# A nanobody against an archaeal CBS domain-containing protein

The target was a CBS domain-containing protein from a Candidatus Bathyarchaeota archaeon.

Target sequence: MEIRKIMVKKVKTVPMDTSVQKAVKIMNKNRINCLVVTYDERIAGIITERDLLERVLEKGKDPKETAVSEIMTRQVLVGKPTMELVEASKFMFEKKVKKLPIMEKNRLVGIVTLTDIARATCVDEETMKLIKQLSNMHTV

Starting nanobody: EVQLVESGGGLVQAGGSLRLSCVASGITIRNNILAWYRQPPGNERDWVATIVGPYIIYADSVKGRFTVSRDNAKNTLYLQMNSLEPEDTATYYCWDNNNQIWGQGTLVTVSS

Predicted complex (target, then binder):
């Protein structure tokens, strides 16, 4: 089964010059813990809750005057929509990433999470509950 | 074949300058999101700078000392490093975000 079949296709994105404060409002409104930063429809980076803690709050930066491009994670590992679920999960596990943006011909076409893969392959209700609980825990 | 090849590394005294080159083949770098990373001995690869369209963004540790530029005619990305410190000692890598590829790296050693 290809990632295309299970990926979330409506990915929330912001431009590089978006303020951190506006980005956080978007994350809260949509109940998401990361936000894709784009330039000309390409992925320039990702902002996670960890990035906000380490690069904004810990550093004492003003969220109103700091652009997302200044603090985003820039080495964004991406997948292709034709990747098999097992291939994608192994890649994500080995690279310690919980979210994988999906690119096709230099365009962002979706995003997949470890929880999405687990849901698509899980045959055991009790295991699915555990996976959901683990996916909601704070990332170390 | 898509390939990135870094060069220009070497031994330099603290306070000195060095210019690294990253020559691309099989791709045109003009419109790509490109970056420099460095890996200090025994450590993980750290971000140095990124070029995205008109934006050039630097890590705090190198701001004011390092400058990124590109030469589209030579399909080459540059990193000009000034006021080098021993802490800048690392293998420097070029990264093309569009193609998800690394160069082989070039070693920079800054002696005190």
């Amino acid at each position: 089964m290809e990632i295309r079949k299970i990926m979330v296709k409506k990915v929330k994105t912001v431009p590089m010059d978006t303020s951190v404060q506006k980005a956080v409002k978007i994350m809260n409104k949509n109940r998401i813990n990361c936000l894709v930063v784009t330039y000309d429809e390409r992925i320039a980076g990702i902002i996670t809750e960890r990035d906000l803690l380490e690069r904004v709050l810990e550093k004492g930066k003003d969220p109103k005057e700091t652009a997302v491009s200044e603090i985003m994670t820039r080495q964004v590992l991406v997948g292709k929509p034709t990747m098999e679920l097992v291939e994608a999960s192994k890649f994500m596990f080995e690279k310690k990433v919980k979210k994988l943006p999906i690119m096709e011909k230099n365009r962002l076409v979706g995003i997949v999470t470890l929880t999405d893969i687990a849901r698509a392959t899980c045959v055991d209700e009790e295991t699915m509950k555990l996976i959901k609980q683990l996916s909601n825990m704070h990332t170390v | 074949e898509v390939q990135l090849v870094e060069s220009g590394g070497g031994l330099v005294q603290a306070g000195g300058s060095l210019r690294l080159s990253c020559v691309a083949s099989g791709i045109t770098i003009r419109n790509n999101i490109l970056a420099w990373y460095r890996q200090p001995p025994g450590n993980e690869r750290d971000w140095v700078a990124t070029i995205v369209g008109p934006y050039i963004i630097y890590a705090d540790s190198v701001k004011g000392r390092f400058t990124v530029s590109r030469d589209n005619a030579k399909n080459t990305l540059y990193l000009q490093m000034n006021s080098l410190e021993p802490e800048d000692t690392a293998t420097y890598y070029c990264w093309d975000n569009n193609n998800q590829i690394w160069g082989q790296g070039t070693l920079v050693t800054v002696s005190s």

All structures and effects on binding were computational predictions, not measurements.

## Lysine in place of Pro54 and Tyr55

Both residues lay in the binder's CDR2 loop, where Pro54 rested on target Tyr39, and Tyr55 on target Met16 and Tyr39. Predicted binding of the mutant was impaired. It could not be placed reliably on the target. Two flexible, charged side chains were probably poor replacements for rings on this largely nonpolar patch.

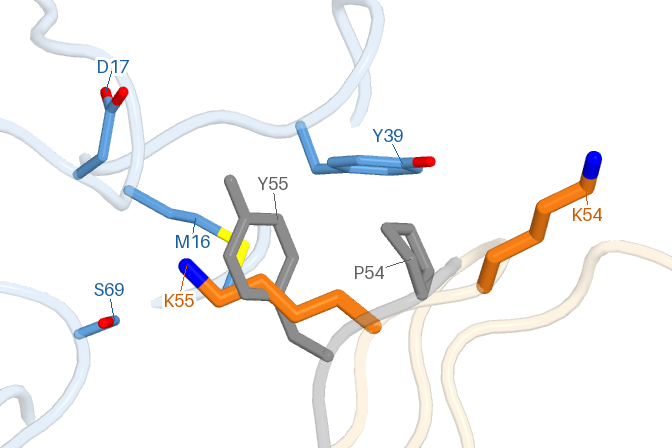
Lysine in place of Pro54 and Tyr55 near target Met16 and Tyr39, with old side chains gray, new ones orange and target residues blue. Each close-up shows one of several predicted models, with close polar atoms joined by dashes; a bond that most other predictions lack is treated as absent in the text.

## Isoleucine in place of Val52, leucine in place of Gly53

In CDR2, Val52 lay against target Met16 and Tyr39, while Gly53 only grazed that tyrosine. Modelled binding deteriorated, and no dependable bound arrangement emerged. Both substitutions added bulk, suggesting that the loop had little room here even for hydrophobic groups.

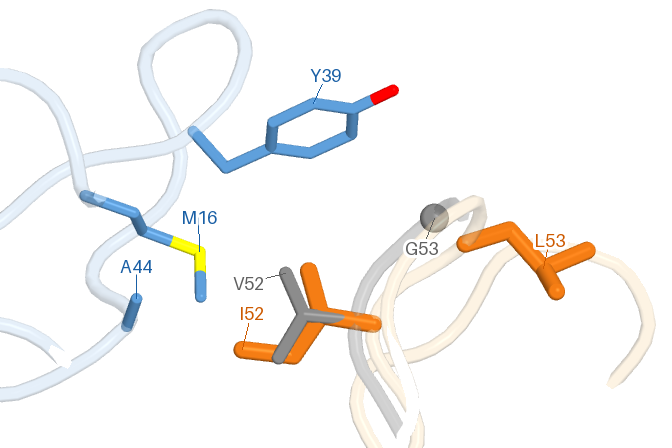
Isoleucine in place of Val52 and leucine in place of Gly53, beside target Met16, Tyr39 and Ala44.

## Lysine in place of Asn32, isoleucine in place of Pro54, tyrosine in place of Ile57

Asn32 of CDR1 brushed target Arg42, while Pro54 and Ile57 of CDR2 met target Tyr39 and Ser69, respectively. The computed call was that binding went down. The new contacts were uncertain. Repulsion between lysine and arginine, loss of proline's rigidity and crowding by tyrosine were all plausible causes.

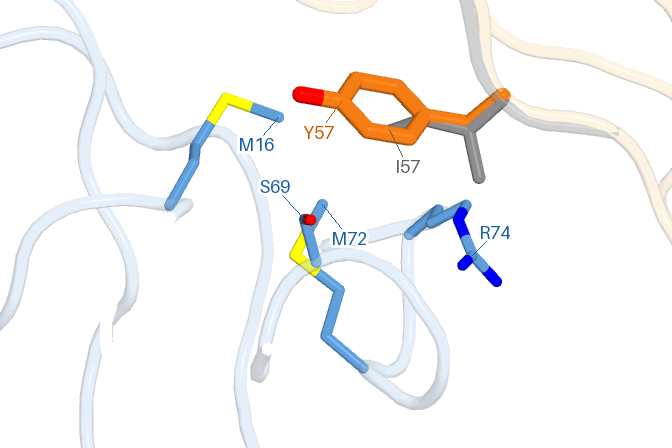
Tyrosine in place of Ile57, with the mutant laid onto the earlier design's pose, near target Ser69, Met72 and Arg74.

## Aspartate in place of Asn32 and Asn98

Both asparagines bordered target Arg42, with Asn32 of CDR1 touching it lightly and Asn98 of CDR3 lying against it. Predicted binding was better than that of the running best, until then the starting design. Asp98 formed a salt bridge with the arginine, while Asp32 remained in marginal contact. Adding complementary charge with little change of shape probably explained the gain. Both substitutions were carried forward.

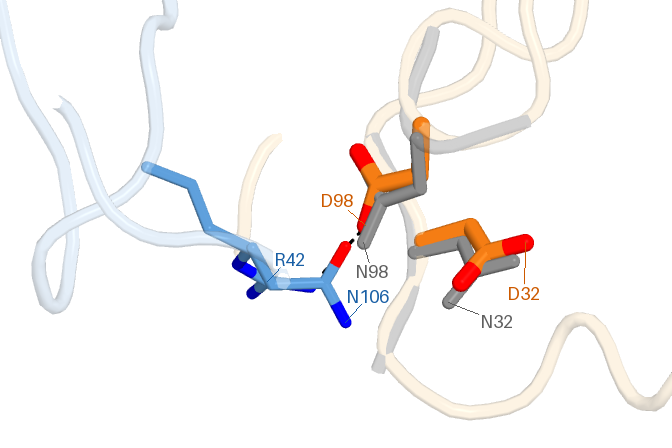
Aspartate in place of Asn32 and Asn98, with target Arg42 and Asn106.

## Histidine in place of Tyr55, glycine in place of Asp98

Tyr55 covered target Met16 and Tyr39, and Asp98 held the salt bridge to target Arg42. Computed binding deteriorated versus the running best. His55 kept the tyrosine contact but lost the methionine, and Gly98 merely skimmed target Asn106. Reduced packing in CDR2 and the lack of a side chain at CDR3 position 98 could each have contributed.

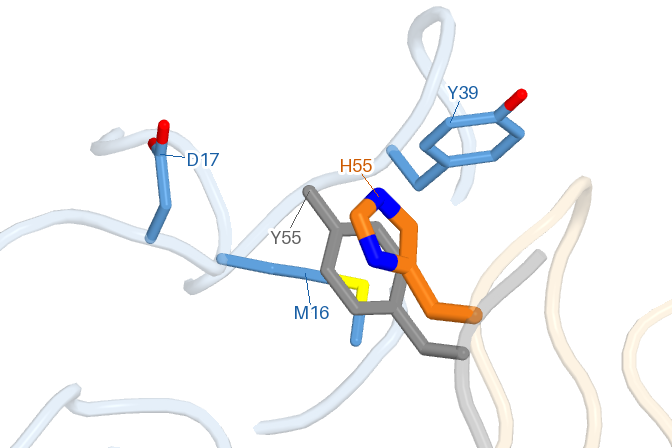
Histidine in place of Tyr55, beside target Met16, Asp17 and Tyr39.

## Glutamate in place of Tyr55, glutamine in place of Asn97, arginine in place of Asp98

Tyr55 sat on target Met16 and Tyr39. In CDR3, Asn97 hydrogen-bonded to the backbone of target Ile43, and Asp98 paired with target Arg42. Predicted binding fell far below the running best, with no credible complex. Arginine facing arginine may have been repulsive, and glutamate was probably ill suited to the nonpolar patch.

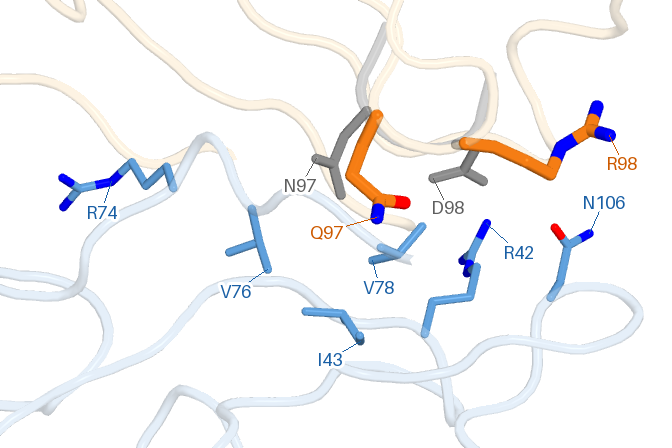
Glutamine in place of Asn97 and arginine in place of Asp98, near target Arg42, Ile43 and Asn106.

## Leucine in place of Val52, tyrosine in place of Pro54

Both CDR2 residues leaned on target Tyr39, and Val52 also reached target Met16. The mutant was severely impaired in predicted binding, and its position on the target was unresolved. The larger side chains may have kept the loop from seating closely.

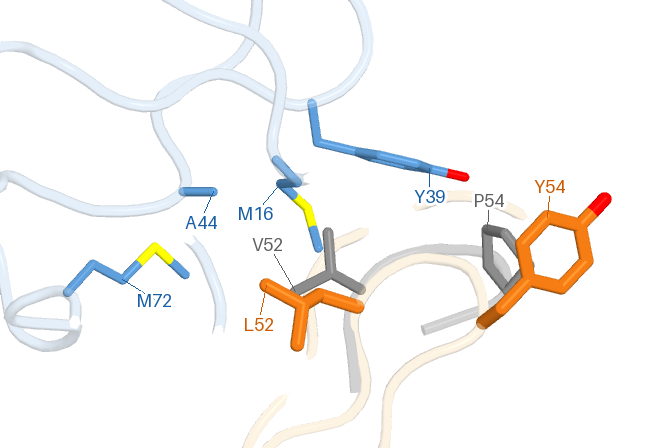
Leucine in place of Val52 and tyrosine in place of Pro54, near target Met16 and Tyr39.

## Isoleucine in place of Asn31, leucine in place of Thr50, tyrosine in place of Trp95

Asn31 of CDR1 made a backbone hydrogen bond to target Arg42, Thr50 of CDR2 grazed target Arg74, and Trp95 of CDR3 lay on target Gln75. Modelled binding deteriorated sharply. With three loops altered and no trustworthy placement, the contacts could not identify a cause.

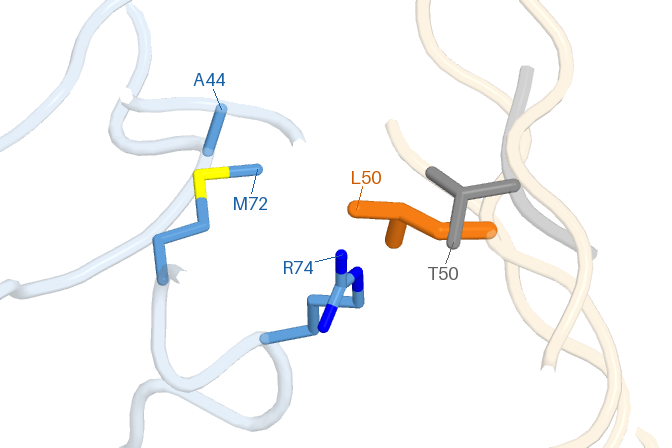
Leucine in place of Thr50, with target Ala44, Met72 and Arg74.

## Serine in place of Thr50, leucine in place of Asp98

Thr50 made only glancing contact with target Arg74, whereas Asp98 was salt-bridged to target Arg42. Together, the substitutions were predicted to help binding, and both entered the running best.

Ser50 kept the glancing contact, and Leu98 gave up the bridge to settle against target Asn106. Elsewhere, binder Ile57 gained contact with target Glu70, and binder Lys63 approached the like-charged target Lys61. Binder Asn97 lost its hydrogen bond to target Ile43, and binder Gln100 left target Val78. The new packing may have outweighed these costs, although so mixed a rearrangement offered no simple explanation.

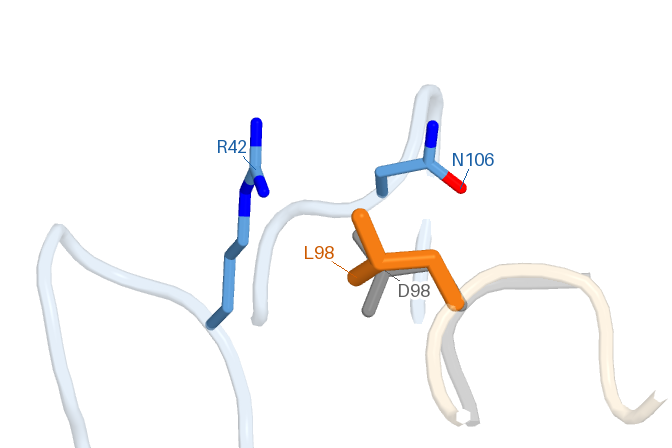
Leucine in place of Asp98, with target Arg42 and Asn106.

## Leucine in place of Val52, tyrosine in place of Leu98

Val52 contacted target Met16 and Tyr39, and Leu98 rested on target Asn106. The computed call put binding far down, and no reliable complex was found. Every enlargement of Val52 had now accompanied a loss, suggesting a tight fit, though the bulky Tyr98 could also have been responsible.

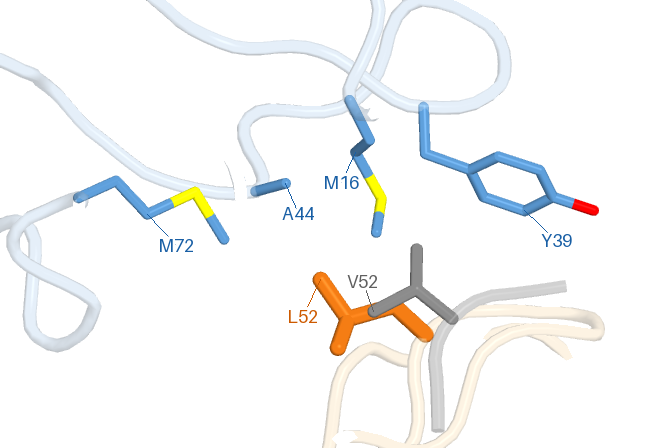
Leucine in place of Val52, among target Met16, Tyr39, Ala44 and Met72.

## Serine in place of Arg30, alanine in place of Val52, valine in place of Ile57

Arg30 of CDR1 had no persistent partner on the target. In CDR2, Val52 met target Met16 and Tyr39, and Ile57 met target Ser69 and Glu70. Predicted binding was better than that of the running best, and all three substitutions were kept.

Ala52 and Val57 retained their predecessors' partners, while binder Ile33 gained contact with target Tyr39. Smaller CDR2 side chains may have allowed a closer fit. Removing a positive charge could also have helped against a surface bearing several basic residues.

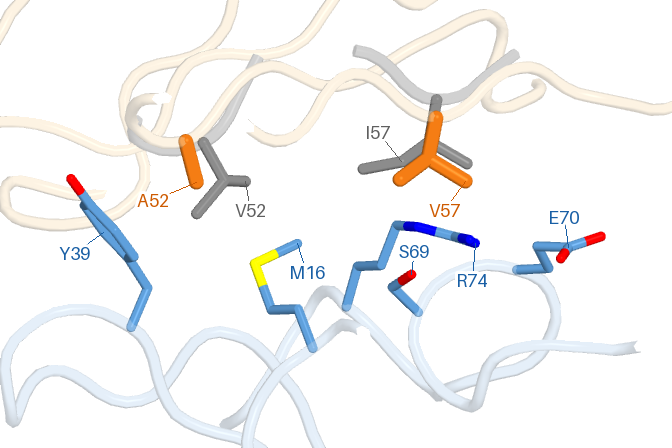
Alanine in place of Val52 and valine in place of Ile57, with target Met16, Tyr39, Ser69 and Glu70.

## Phenylalanine in place of Tyr55, leucine in place of Val57

Tyr55 now spanned target Met16, Asp17 and Tyr39, and Val57 touched target Ser69 and Glu70. Computed binding declined versus the running best. Phe55 kept the same partners, but Leu57 lost target Glu70. In the binder's framework, Lys63 lost its salt bridge to that glutamate and moved away from target Lys61, while Tyr37 gained packing against target Gln75. The longer leucine may have disturbed the fit around the glutamate, although the missing hydroxyl at position 55 could also have mattered.

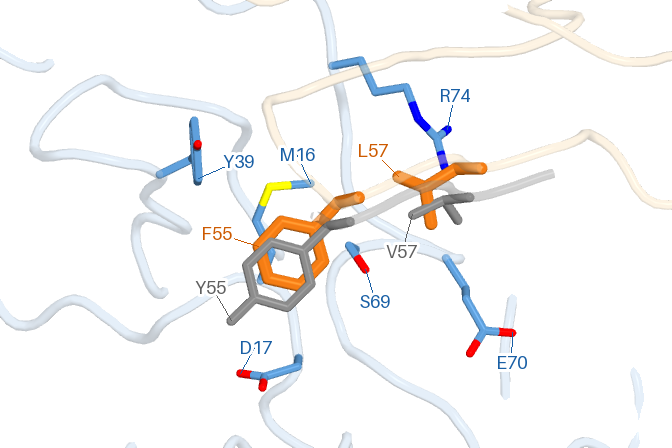
Phenylalanine in place of Tyr55 and leucine in place of Val57, with target Met16, Tyr39, Ser69 and Glu70.

## Lysine in place of Ile56, aspartate in place of Leu98

Ile56 of CDR2 made no lasting target contact, and Leu98 lay against target Asn106. Predicted binding was essentially unchanged, and the running best stood. Lys56 likewise found no partner, while Asp98 restored the salt bridge to target Arg42. Position 98 appeared to have two comparable options, charge pairing with the arginine or packing against the asparagine.

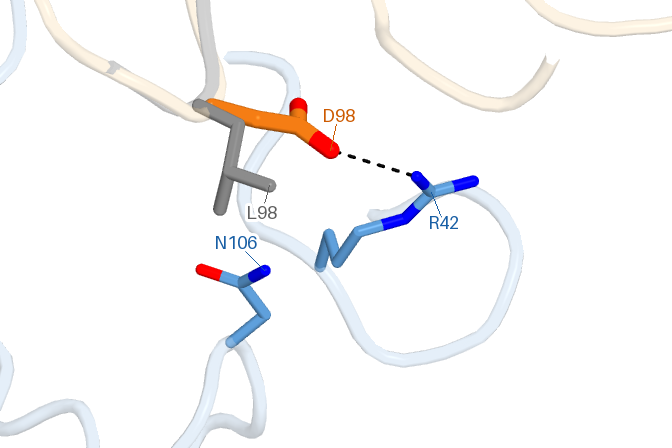
Aspartate in place of Leu98, with target Arg42 and Asn106.

## Lysine in place of Tyr55, threonine in place of Val57

Tyr55 lay across target Met16, Asp17 and Tyr39, with Val57 against target Ser69 and Glu70. Modelled binding deteriorated greatly, leaving the bound geometry undefined. Any attraction between lysine and the target's aspartate apparently failed to compensate for making both CDR2 positions more polar.

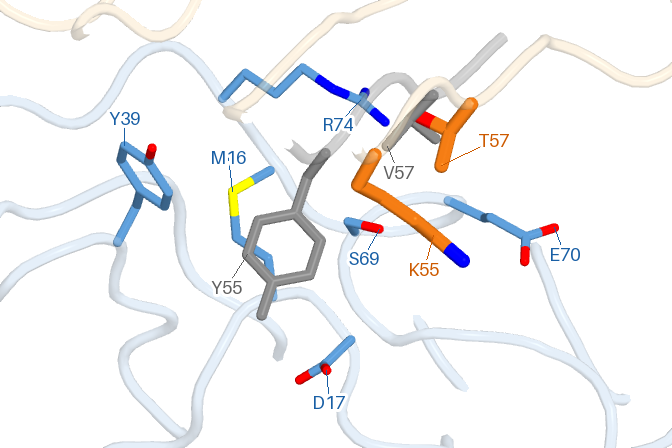
Lysine in place of Tyr55 and threonine in place of Val57, near target Met16, Asp17, Tyr39 and Glu70.

## Asparagine in place of Gly53, lysine in place of Tyr55

Gly53 skimmed target Tyr39, which Tyr55 contacted along with target Met16 and Asp17. The pair was predicted to hurt binding severely, and the binder could not be positioned with confidence. Lysine at position 55 had now fared poorly in three combinations, making it the likely liability, although Asn53 may also have crowded the loop.

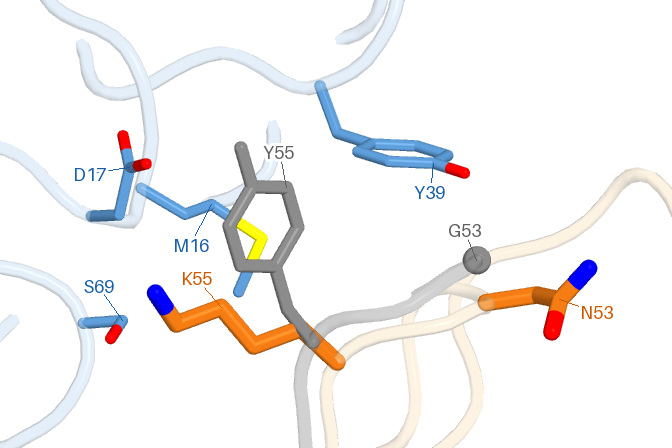
Asparagine in place of Gly53 and lysine in place of Tyr55, near target Met16, Asp17 and Tyr39.

## Alanine in place of Gly53, leucine in place of Tyr55

Gly53 again started at the edge of target Tyr39, and Tyr55 on target Met16, Asp17 and Tyr39. The computed call was that binding stayed about flat, and neither substitution was kept. Leu55 held the methionine and aspartate, but both it and binder Pro54 lost the target tyrosine. Ala53 made a backbone hydrogen bond to that tyrosine, which may have offset the lost packing.

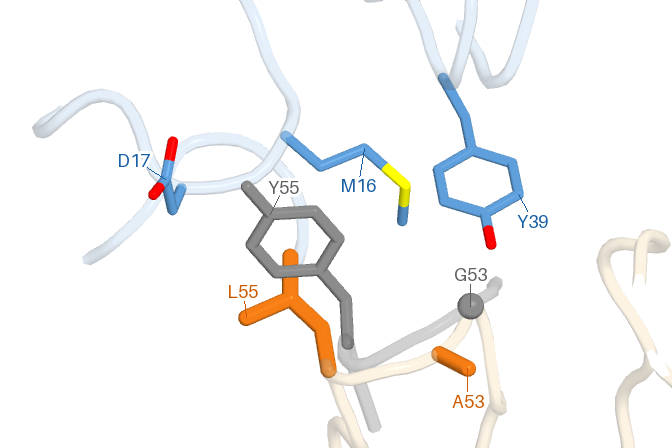
Alanine in place of Gly53 and leucine in place of Tyr55, beside target Met16, Asp17 and Tyr39.

## Threonine in place of Ser50 and Val57, leucine in place of Tyr55

Along CDR2, Ser50 brushed target Arg74, Tyr55 covered target Met16, Asp17 and Tyr39, and Val57 met target Ser69 and Glu70. Predicted binding was worse than that of the running best. Thr50 lightly touched target Met16 and Arg74, Leu55 kept only the methionine, and Thr57 only the glutamate. Binder Pro54 again lost target Tyr39. The thinner packing, this time without a new hydrogen bond, probably accounted for the decline.

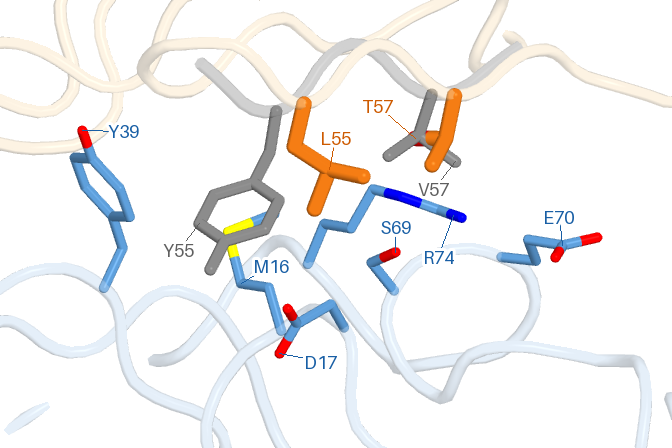
Leucine in place of Tyr55 and threonine in place of Val57, with target Met16, Tyr39, Ser69 and Glu70.

## Valine in place of Ile33, phenylalanine in place of Tyr55

Ile33 of CDR1 rested on target Tyr39 and Ala44, and Tyr55 on target Met16, Asp17 and Tyr39. Computed binding dropped steeply versus the running best. Val33 kept the alanine but no longer reached the tyrosine, Phe55 retained its partners, and binder Tyr37 lost a hydrogen bond to target Gln75. Shortening Ile33 was a plausible cause, but both Phe55 mutants had lost ground, so the hydroxyl may have counted too.

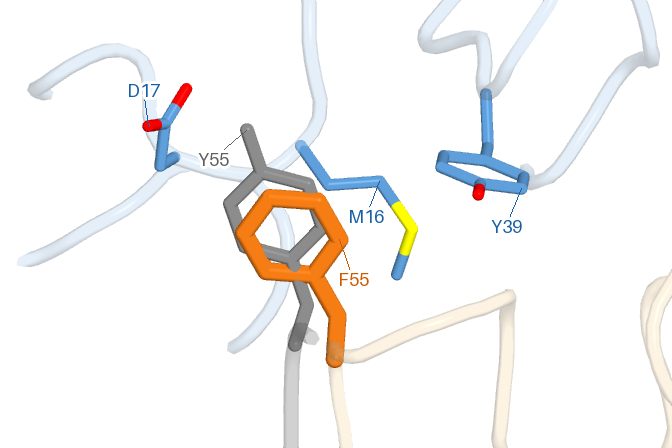
Phenylalanine in place of Tyr55, beside target Met16, Asp17 and Tyr39.

## The best design and what the target wants

The best design carried serine in place of Arg30 and Thr50, aspartate in place of Asn32, alanine in place of Val52, valine in place of Ile57 and leucine in place of Asn98. Its predicted binding was far better than that of the start, and its interface was modelled with moderate confidence.

Final sequence: EVQLVESGGGLVQAGGSLRLSCVASGITISNDILAWYRQPPGNERDWVASIAGPYIVYADSVKGRFTVSRDNAKNTLYLQMNSLEPEDTATYYCWDNLNQIWGQGTLVTVSS

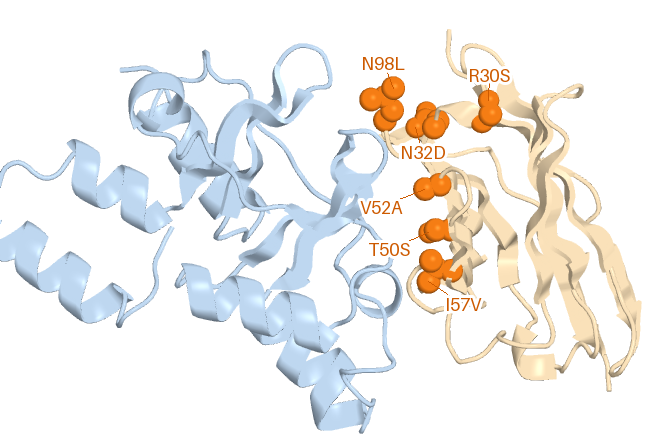
The final complex, with the target pale blue, the binder pale orange and side chains that differ from the start as orange spheres.

Because substitutions always came in groups, preferences at single positions remained inferences. The predictions favored a compact, largely nonpolar surface against target Met16 and Tyr39. On the binder, this meant isoleucine at 33, small residues at 52 and 53, proline at 54 and tyrosine at 55, where leucine was tolerated only alongside Ala53. A modest branched hydrophobe at binder position 57, valine in the best design, suited target Ser69 and Glu70.

Around target Arg42, the predictions favored binder Asp32, which formed a salt bridge in the final model beside the backbone hydrogen bond from binder Asn31, and either leucine or aspartate at 98. Binder Tyr37 and Trp95 against target Gln75, and binder Trp47 against target Arg74, extended the interface. So did salt bridges from binder Asp60 and Lys63 to target Lys61 and Glu70, respectively.

The predictions disfavored combinations that added bulk at binder positions 52 to 54, put a charge or phenylalanine at 55, placed tyrosine, leucine or threonine at 57, shortened Ile33, or brought positive charge toward target Arg42.